The target was a UPF0033 domain-containing protein from Alphaproteobacteria.

Target sequence: MLGYPSKLDAEQLDLDLKGLKCPITILQTKKVLREMNVGELVKVQATDPATVRDFKLLCKTGGHKLLSSSDLDGVFTFVIKKGE

Starting nanobody, numbered sequentially along the chain: QVQLQESGGGLVQAGGSLTLSCAVSGLSFSRYQMGWFRQAPGKEREFVAAIISIFDITYYTDSVKGRFTISRDNAKNTVFLQMNSLKPEDTAVYYCAAGRYLILNGDIRASQFKYWGQGTQVTVSS

The two are predicted to dock like this:
Amino acid sequence: MLGYPSKLDAEQLDLDLKGLKCPITILQTKKVLREMNVGELVKVQATDPATVRDFKLLCKTGGHKLLSSSDLDGVFTFVIKKGE
Amino acid sequence: QVQLQESGGGLVQAGGSLTLSCAVSGLSFSRYQMGWFRQAPGKEREFVAAIISIFDITYYTDSVKGRFTISRDNAKNTVFLQMNSLKPEDTAVYYCAAGRYLILNGDIRASQFKYWGQGTQVTVSS
């Protein structure tokens, strides 16, 4: 059974990368993930289409879990769980 | 309960300096962006400066660059705004704010801040 923290009780990290492009998007996301504890979540927003592939690769190579990936009107939203 | 309390405002002559303080309680200081906004009579609240505590990244609106410095003291849970070379145009109520967004593109807006102080008046006279 998958459980997320309650939205009422948890502080969520949000990372706004709208308007930024590769490689800045990847570098800033790596920096945030480095400072996070294992199991924590960050929601990332971006507008660079390259982030769709780049964040999948980042999570795979860095051992993080990409819990969701969506596109709404050119704003991509990713939820990433910090791995070991 | 999250509480933000500004202090350090007052009346100062043009060219003078003031230090504003914002005491913060009820939140995990390292996980928030902290900011200063100001509102002059008849104007909308505008961004002044922000600090993203986890990364020590700072942002300033163009009109205060080189004159104002935002800083923090994590042990005291306090954010500061050092204001130098003050001008009459800096006259405003200054608000401390805290938000959960880590805004790394520099587009800092009041809507991104959830918690606000009551404000402290800064008046710069000739």
């Amino acid at each position: 059974m998958l459980g997320y923290p309650s939205k009422l009780d948890a502080e969520q990290l949000d990372l706004d990368l709208k308007g930024l492009k590769c490689p800045i998007t990847i570098l800033q996301t790596k920096k945030v993930l480095r400072e996070m504890n294992v199991g924590e979540l960050v929601k990332v927003q971006a507008t660079d289409p390259a982030t769709v592939r780049d964040f999948k690769l980042l999570c795979k190579t860095g051992g993080h879990k990409l819990l969701s990936s969506s596109d709404l009107d050119g704003v991509f939203t990713f939820v990433i769980k910090k791995g070991e | 309960q999250v509480q933000l309390q500004e202090s350090g405002g007052g009346l100062v002559q043009a060219g003078g300096s003031l230090t504003l303080s914002c005491a913060v309680s009820g939140l995990s200081f390292s996980r928030y962006q902290m900011g200063w906004f100001r509102q002059a009579p008849g104007k909308e609240r505008e961004f002044v400066a922000a600090i993203i505590s986890i990364f020590d990244i700072t942002y300033y609106t163009d009109s205060v660059k080189g004159r104002f410095t935002i800083s923090r003291d994590n042990a005291k849970n306090t954010v500061f705004l050092q204001m130098n070379s003050l001008k009459p145009e800096d006259t405003a109520v200054y608000y401390c704010a805290a938000g959960r967004y880590l805004i790394l593109n520099g587009d800092i807006r009041a809507s991104q801040f959830k918690y606000w102080g009551q404000g402290t008046q800064v008046t710069v006279s000739s």

All structures and binding outcomes described here are computed predictions, with no laboratory measurement behind them.

The first variant carried Y32P in CDR1 of the nanobody, and its predicted binding was essentially unchanged. The swap replaced an aromatic side chain with proline, which restricts the backbone. Neither the starting design nor the variant could be placed reliably on the target, so the starting design remained the parent sequence.

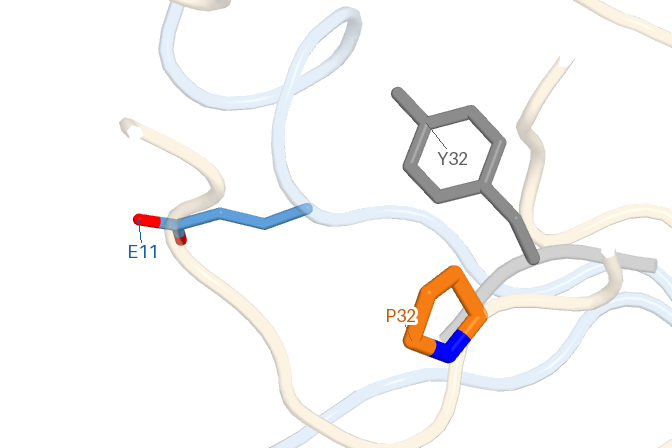
Y32P is shown near target E11, with the old side chain in gray, the new one in orange and target residues in blue. Each close-up shows one of several predicted models, with close polar atoms joined by dashes; the text goes by what most predictions agree on, which may be fewer bonds.

R100N, in CDR3, also made no appreciable difference to predicted binding. A long, positively charged side chain gave way to a short, neutral amide, but the binding mode remained undefined and the swap was not kept.

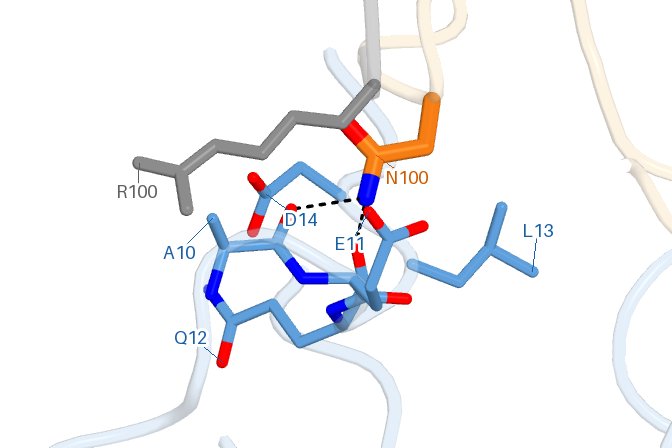
R100N is shown with target residues A10, E11, Q12, L13 and D14.

Further along CDR3, I103R left predicted binding about where it had been. Exchanging a branched hydrocarbon for a positive charge yielded no dependable model of the complex, and hence no contacts to interpret.

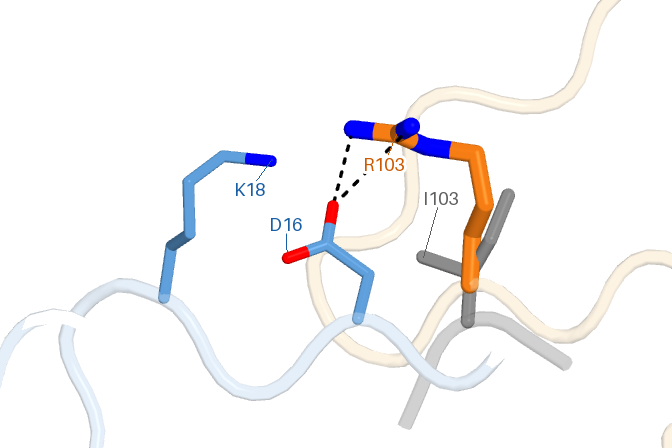
I103R is shown with target D16 and K18.

With R100K, predicted binding was again neither clearly stronger nor weaker. Lysine preserved the charge at this CDR3 position while changing the group that carried it. The nanobody still lacked a well-defined position on the target, and the parent sequence stood.

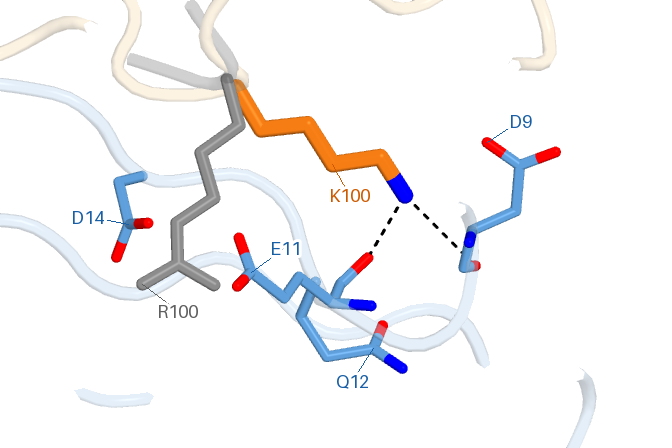
R100K is shown with target D9, E11, Q12 and D14.

The next variant combined S28D in CDR1 with I103T in CDR3, and predicted binding was much stronger. The nanobody now settled into a defined position, with the CDR3 backbone hydrogen-bonded to a target strand at D14 and D16. The new residues themselves contributed little direct contact: binder D28 had no persistent partner, and binder T103 only grazed target D16. They may have acted indirectly, by favoring a suitable loop conformation, but the contacts did not explain the gain and neither swap could be credited alone. Both were carried into the new parent sequence.

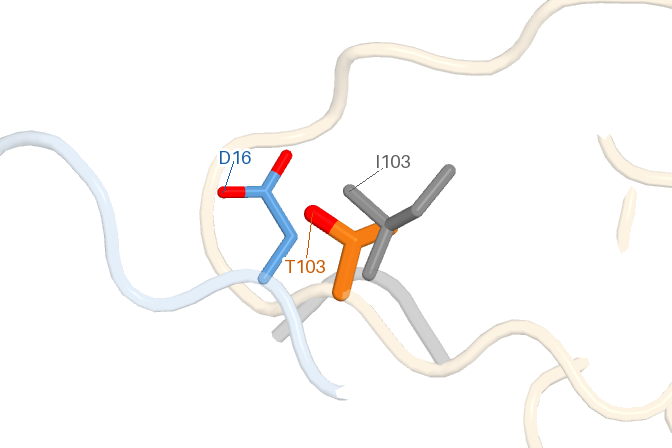
I103T, one of the two swaps in this variant, is shown with target D16.

Pairing F55G in CDR2 with L102T in CDR3 made predicted binding much weaker. In the parent sequence, binder F55 had rested against target L15, Q28 and V32. Binder L102 had lain against target L13, L15 and V32 while its backbone bonded to D14 and D16. Both side chains thus covered a largely nonpolar patch between the target's strand and helix, and the variant had no reliable binding mode. Removing one side chain and making the other smaller and more polar plausibly left that patch poorly covered, although the two effects could not be separated.

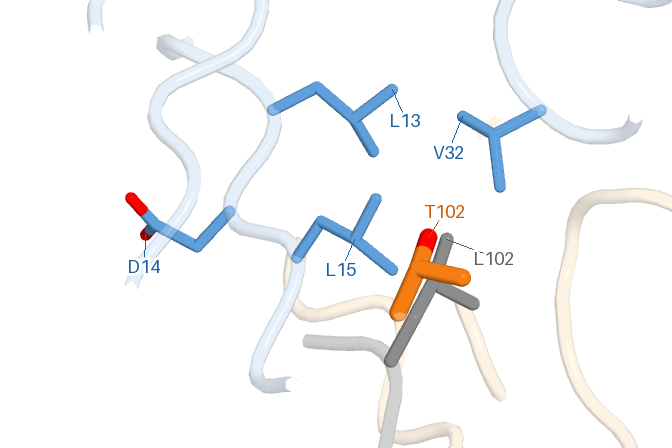
L102T, made together with F55G, is shown with target L13, D14, L15 and V32.

Predicted binding was weaker with G99T, near the start of CDR3. Neither the glycine nor the threonine made lasting contact with the target, so the interface offered no direct explanation. Glycine allows backbone angles and tight spaces that a beta-branched residue does not, and the loop may have depended on that freedom. The glycine was retained.

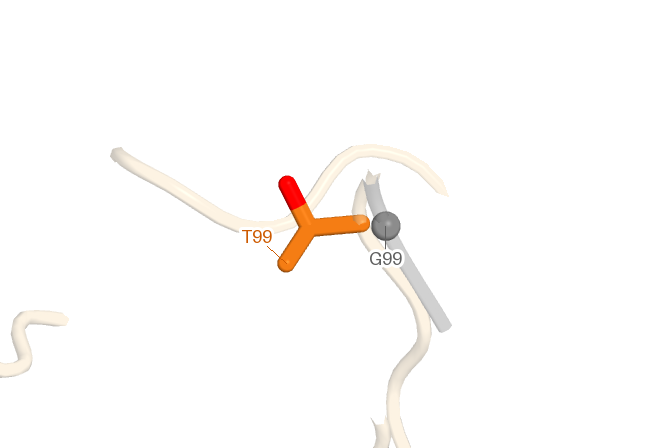
G99T is shown with no target residue close enough to be drawn.

Y101R, also in CDR3, weakened predicted binding. The binder's tyrosine had lain across target D14 and D16 and hydrogen-bonded to D16. Arginine lay against the same residues and formed a salt bridge with D14, but it gave up that hydrogen bond and brought its positive charge close to target K18.

The surrounding contacts shifted too. Binder R100 moved from target L13 toward E11 and lost its salt bridge with E40, binder F55 exchanged target L15 for K31, and binder L104 gained a backbone hydrogen bond to D16. The new salt bridge apparently did not make up for the nearby like charge and this rearrangement, and the swap was discarded.

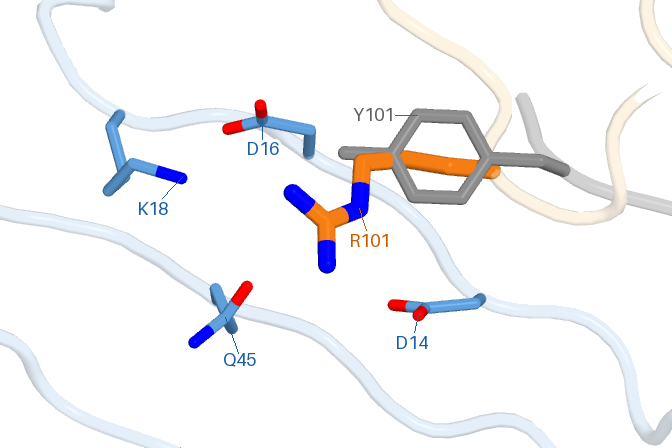
Y101R is shown with target D14, D16, K18 and Q45.

The CDR3 swaps L102K and L104F, made together, gave far weaker predicted binding. Binder L102 had covered target L13, L15 and V32, and binder L104 had touched target L20 and Q28, whereas the variant could not be positioned with any certainty. Burying a lysine among nonpolar residues is generally costly, and the larger phenylalanine may have crowded its site. Either or both could have caused the loss.

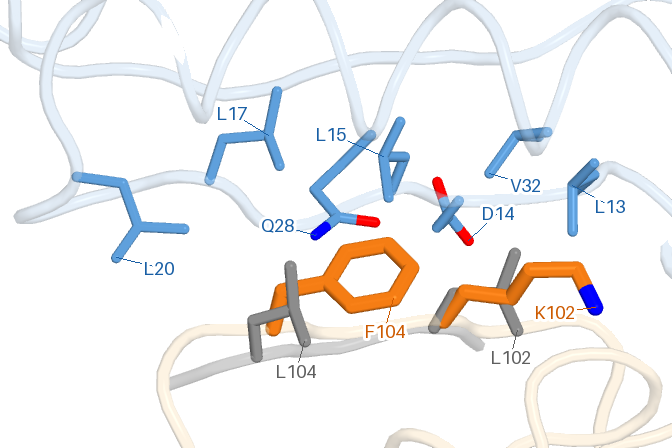
L102K and L104F are shown with target L13, D14, L15, L17, L20, Q28 and V32.

Adding a hydroxyl group to the CDR2 phenylalanine, through F55Y, led to weaker predicted binding. The tyrosine hydrogen-bonded to target Q28 and lay along the helix at Q28, K31 and V32, but it no longer reached target L15. The added hydrogen bond therefore brought no net benefit, perhaps because the enlarged, more polar ring fitted less well between helix and strand.

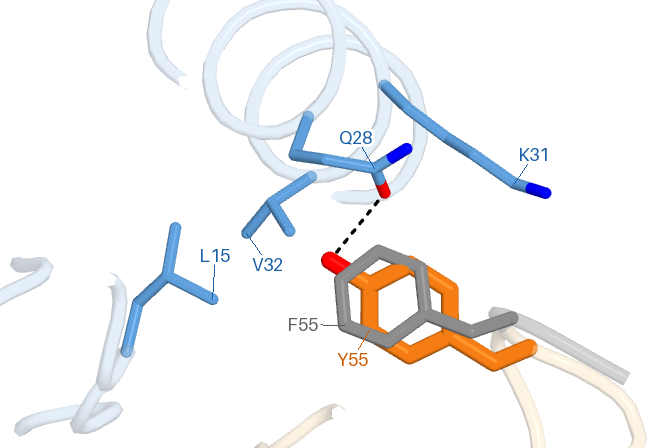
F55Y is shown with target L15, Q28, K31 and V32.

At the same position, F55V made predicted binding much stronger. Valine gave up the ring's contacts with target L15, Q28 and V32 and touched only target K31. Meanwhile, binder L104 left target L20, settled against L15 and L17, and gained a backbone hydrogen bond to D16.

This suggested that the aromatic ring had taken up space that CDR3 could use to better effect, and that a compact side chain let the loop sit more closely along the strand. That reading was consistent with the result for the bulkier tyrosine. The earlier glycine variant could not show whether a still smaller residue would serve, since it had also changed binder L102. F55V was incorporated into the parent sequence.

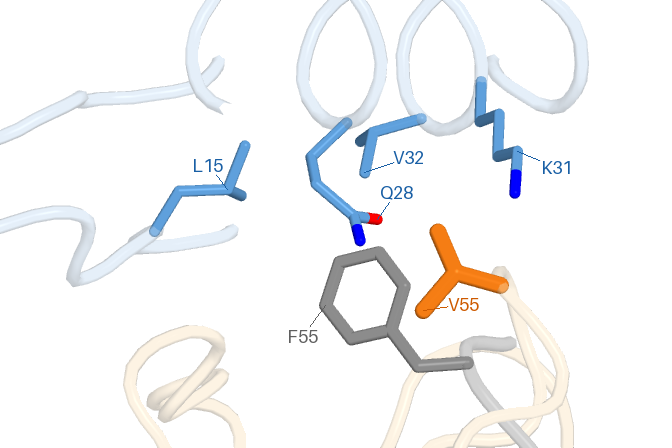
F55V is shown with target L15, Q28, K31 and V32.

On this background, predicted binding became weaker when L102F was introduced in CDR3. Like leucine, phenylalanine kept the backbone hydrogen bonds to target D14 and D16 and the contact with L15. It also reached target L13, and binder N105 gained a contact with D16. With nothing lost, the contacts did not account for the result, although a rigid ring may have matched the surface less well than leucine did.

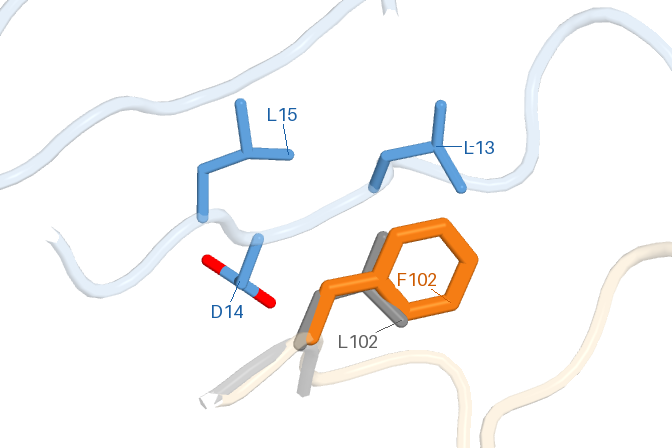
L102F is shown with target L13, D14 and L15.

Y101F caused a large drop in predicted binding. In the parent sequence, this CDR3 tyrosine lay over target D14 and D16 and hydrogen-bonded to both D16 and K18. Phenylalanine lacked only the hydroxyl group, yet the defined binding mode disappeared. Together with the milder loss for arginine, this implied that the charged face of the strand needed a polar partner, and that a neutral group able to donate and accept hydrogen bonds suited it best.

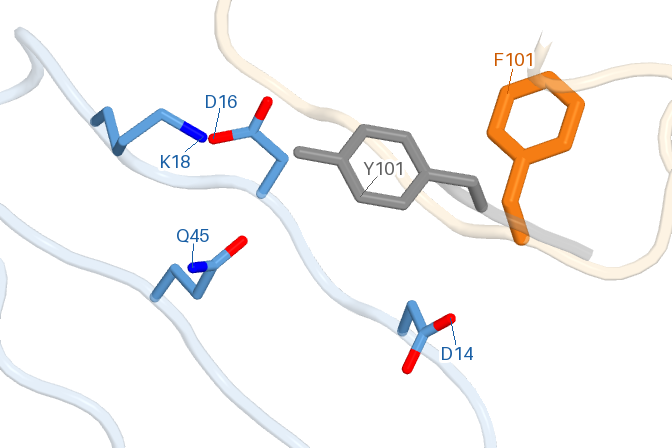
Y101F is shown with target D14, D16, K18 and Q45.

Proline in the middle of CDR3, introduced by L102P, sharply weakened predicted binding. Binder L102 had touched target L15 and paired through its backbone with D14 and D16, but the variant had no trustworthy placement. Proline has no amide hydrogen to donate and fits poorly within a paired strand, so it probably disrupted the backbone pairing as well as the nonpolar contact.

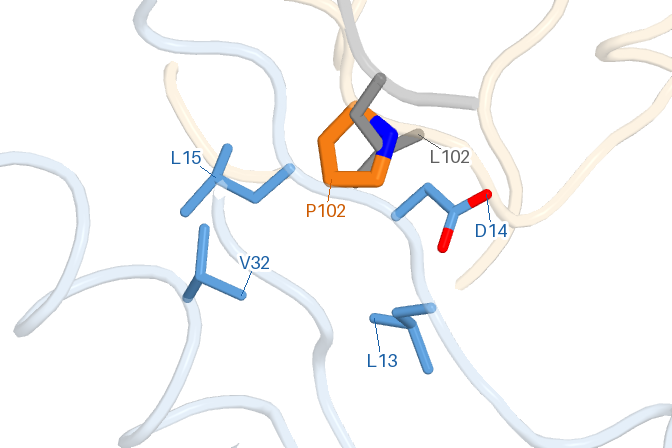
L102P is shown with target L13, D14, L15 and V32.

Predicted binding was also much weaker for L102Y. Here the backbone hydrogen bonds to target D14 and D16 survived, but the side chain lay against L13 and V32 instead of L15, and neighboring binder Y101 lost its hydrogen bond to D16. A large ring with a polar tip seemed to suit this nonpolar site poorly and to disturb the adjacent residue. Backbone pairing alone was evidently not sufficient.

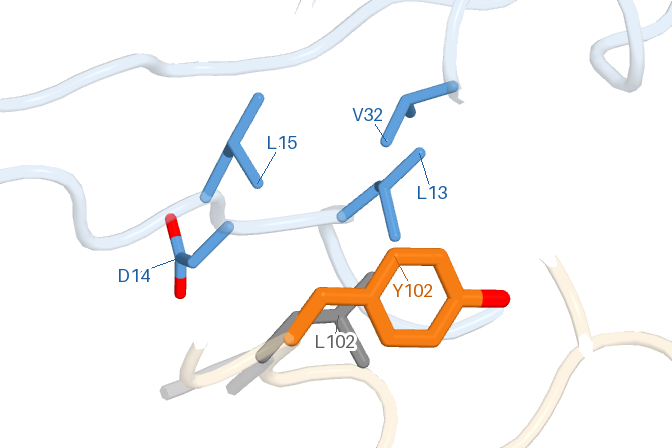
L102Y is shown with target L13, D14, L15 and V32.

In CDR2, I54P produced far weaker predicted binding. The binder's isoleucine had leaned on the target helix at V32 and E35, and with proline the complex could no longer be modelled with confidence. The loss could have reflected reduced nonpolar contact with the helix, a distorted CDR2 backbone, or both.

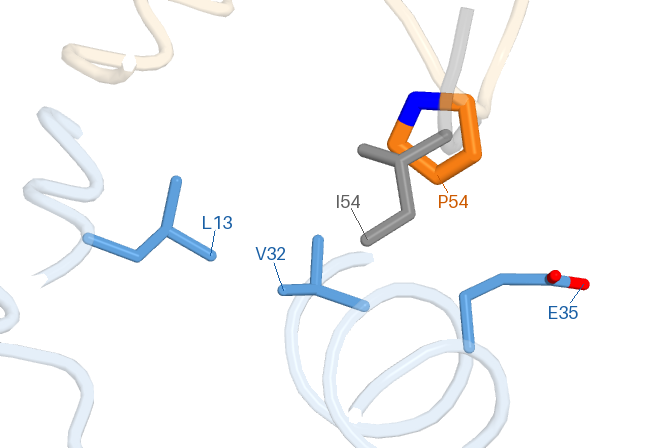
I54P is shown with target L13, V32 and E35.

The CDR1 swap R31K gave stronger predicted binding. Binder R31 had formed a salt bridge with target E40 and a hydrogen bond to the backbone of E35. The lysine made neither, and instead hydrogen-bonded to N37 in a target loop. This exchange did not obviously explain the gain. One possibility was that the slimmer side chain fitted more easily beside target E40, which binder R100 also engaged. The variant became the parent sequence.

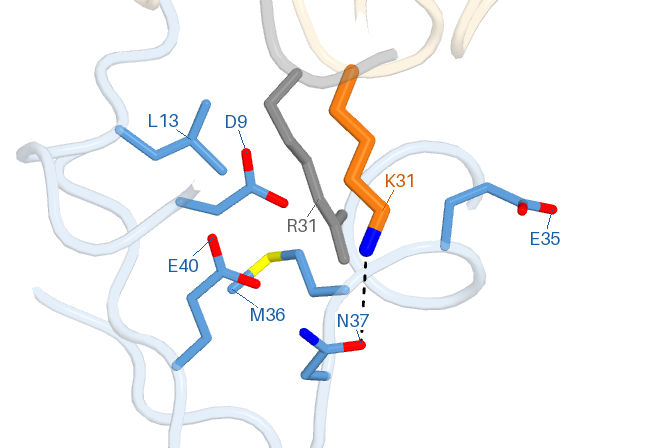
R31K is shown with target D9, L13, E35, M36, N37 and E40.

Replacing a CDR3 asparagine through N105Y greatly weakened predicted binding. Binder N105 had paired with the backbone of target D16, made further hydrogen bonds to D16 and the backbone of K18, and touched L20. The tyrosine variant had no dependable binding mode. A short amide can bond close to the main chain, and a long aromatic side chain probably could not reproduce that geometry.

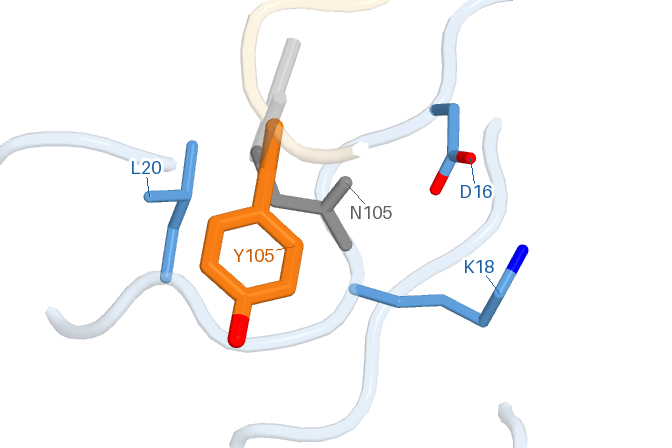
N105Y is shown with target D16, K18 and L20.

When L102F was made in the parent sequence that now carried R31K, predicted binding was once more weaker. The ring kept leucine's contacts with target L13 and L15, preserved the backbone pairing with D14 and D16, and additionally reached V32. However, binder L104 lost its contact with target Q28. The decline on both backgrounds suggested that shape mattered more at this position than the extent of contact, and leucine was retained.

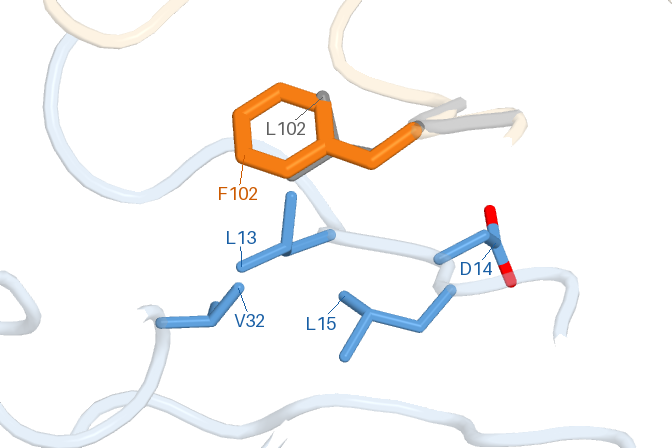
L102F is shown on the R31K background with target L13, D14, L15 and V32.

The best design overall carried S28D, R31K, F55V and I103T. Its predicted binding was much stronger than that of the starting nanobody, and its interface was modelled with confidence.

Final sequence: QVQLQESGGGLVQAGGSLTLSCAVSGLDFSKYQMGWFRQAPGKEREFVAAIISIVDITYYTDSVKGRFTISRDNAKNTVFLQMNSLKPEDTAVYYCAAGRYLTLNGDIRASQFKYWGQGTQVTVSS

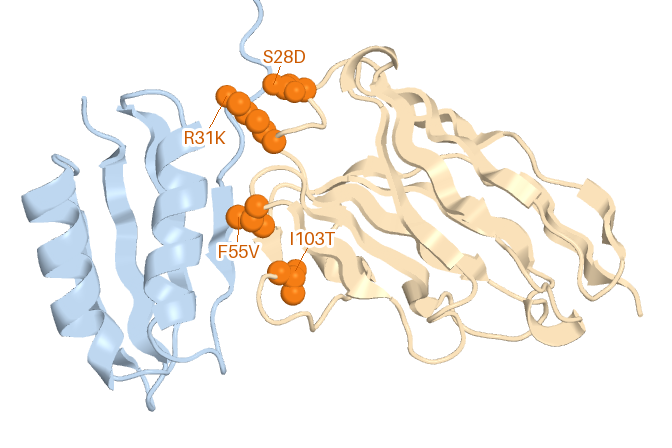
The final complex is shown with the target in pale blue, the nanobody in pale orange and the side chains that differ from the start as orange spheres.

Taken together, the predictions favored a binder whose CDR3 ran along the target strand from L13 to D16, with backbone hydrogen bonds from binder R100, L102, L104 and N105 to target D14 and D16. On the nonpolar side, they favored leucine at binder position 102, against target L13 and L15, with binder L104 covering L15, L17 and Q28. On the polar side, they favored tyrosine at 101 and a short amide at 105, both bonding to target D16.

Around this core, the preferred CDR2 set isoleucine at 54 against target V32 and E35, and a compact valine at 55 against target K31. Lysine at binder position 31 reached target N37. Binder R100 paired with target E40, and binder Y32, K114 and Y115 met target E11, although these contacts were not tested by swaps in a well-defined complex. Binder D28 and T103 were best kept as a pair, since their roles were never separated.

The predictions argued against proline at binder positions 54 and 102, aromatic rings at 55, 102 and 105, threonine in place of G99, and either a positive charge or a ring without its hydroxyl at 101. An added hydrogen bond, salt bridge or nonpolar contact did not by itself strengthen predicted binding, which appeared to depend more on how well CDR3 fitted along the target strand.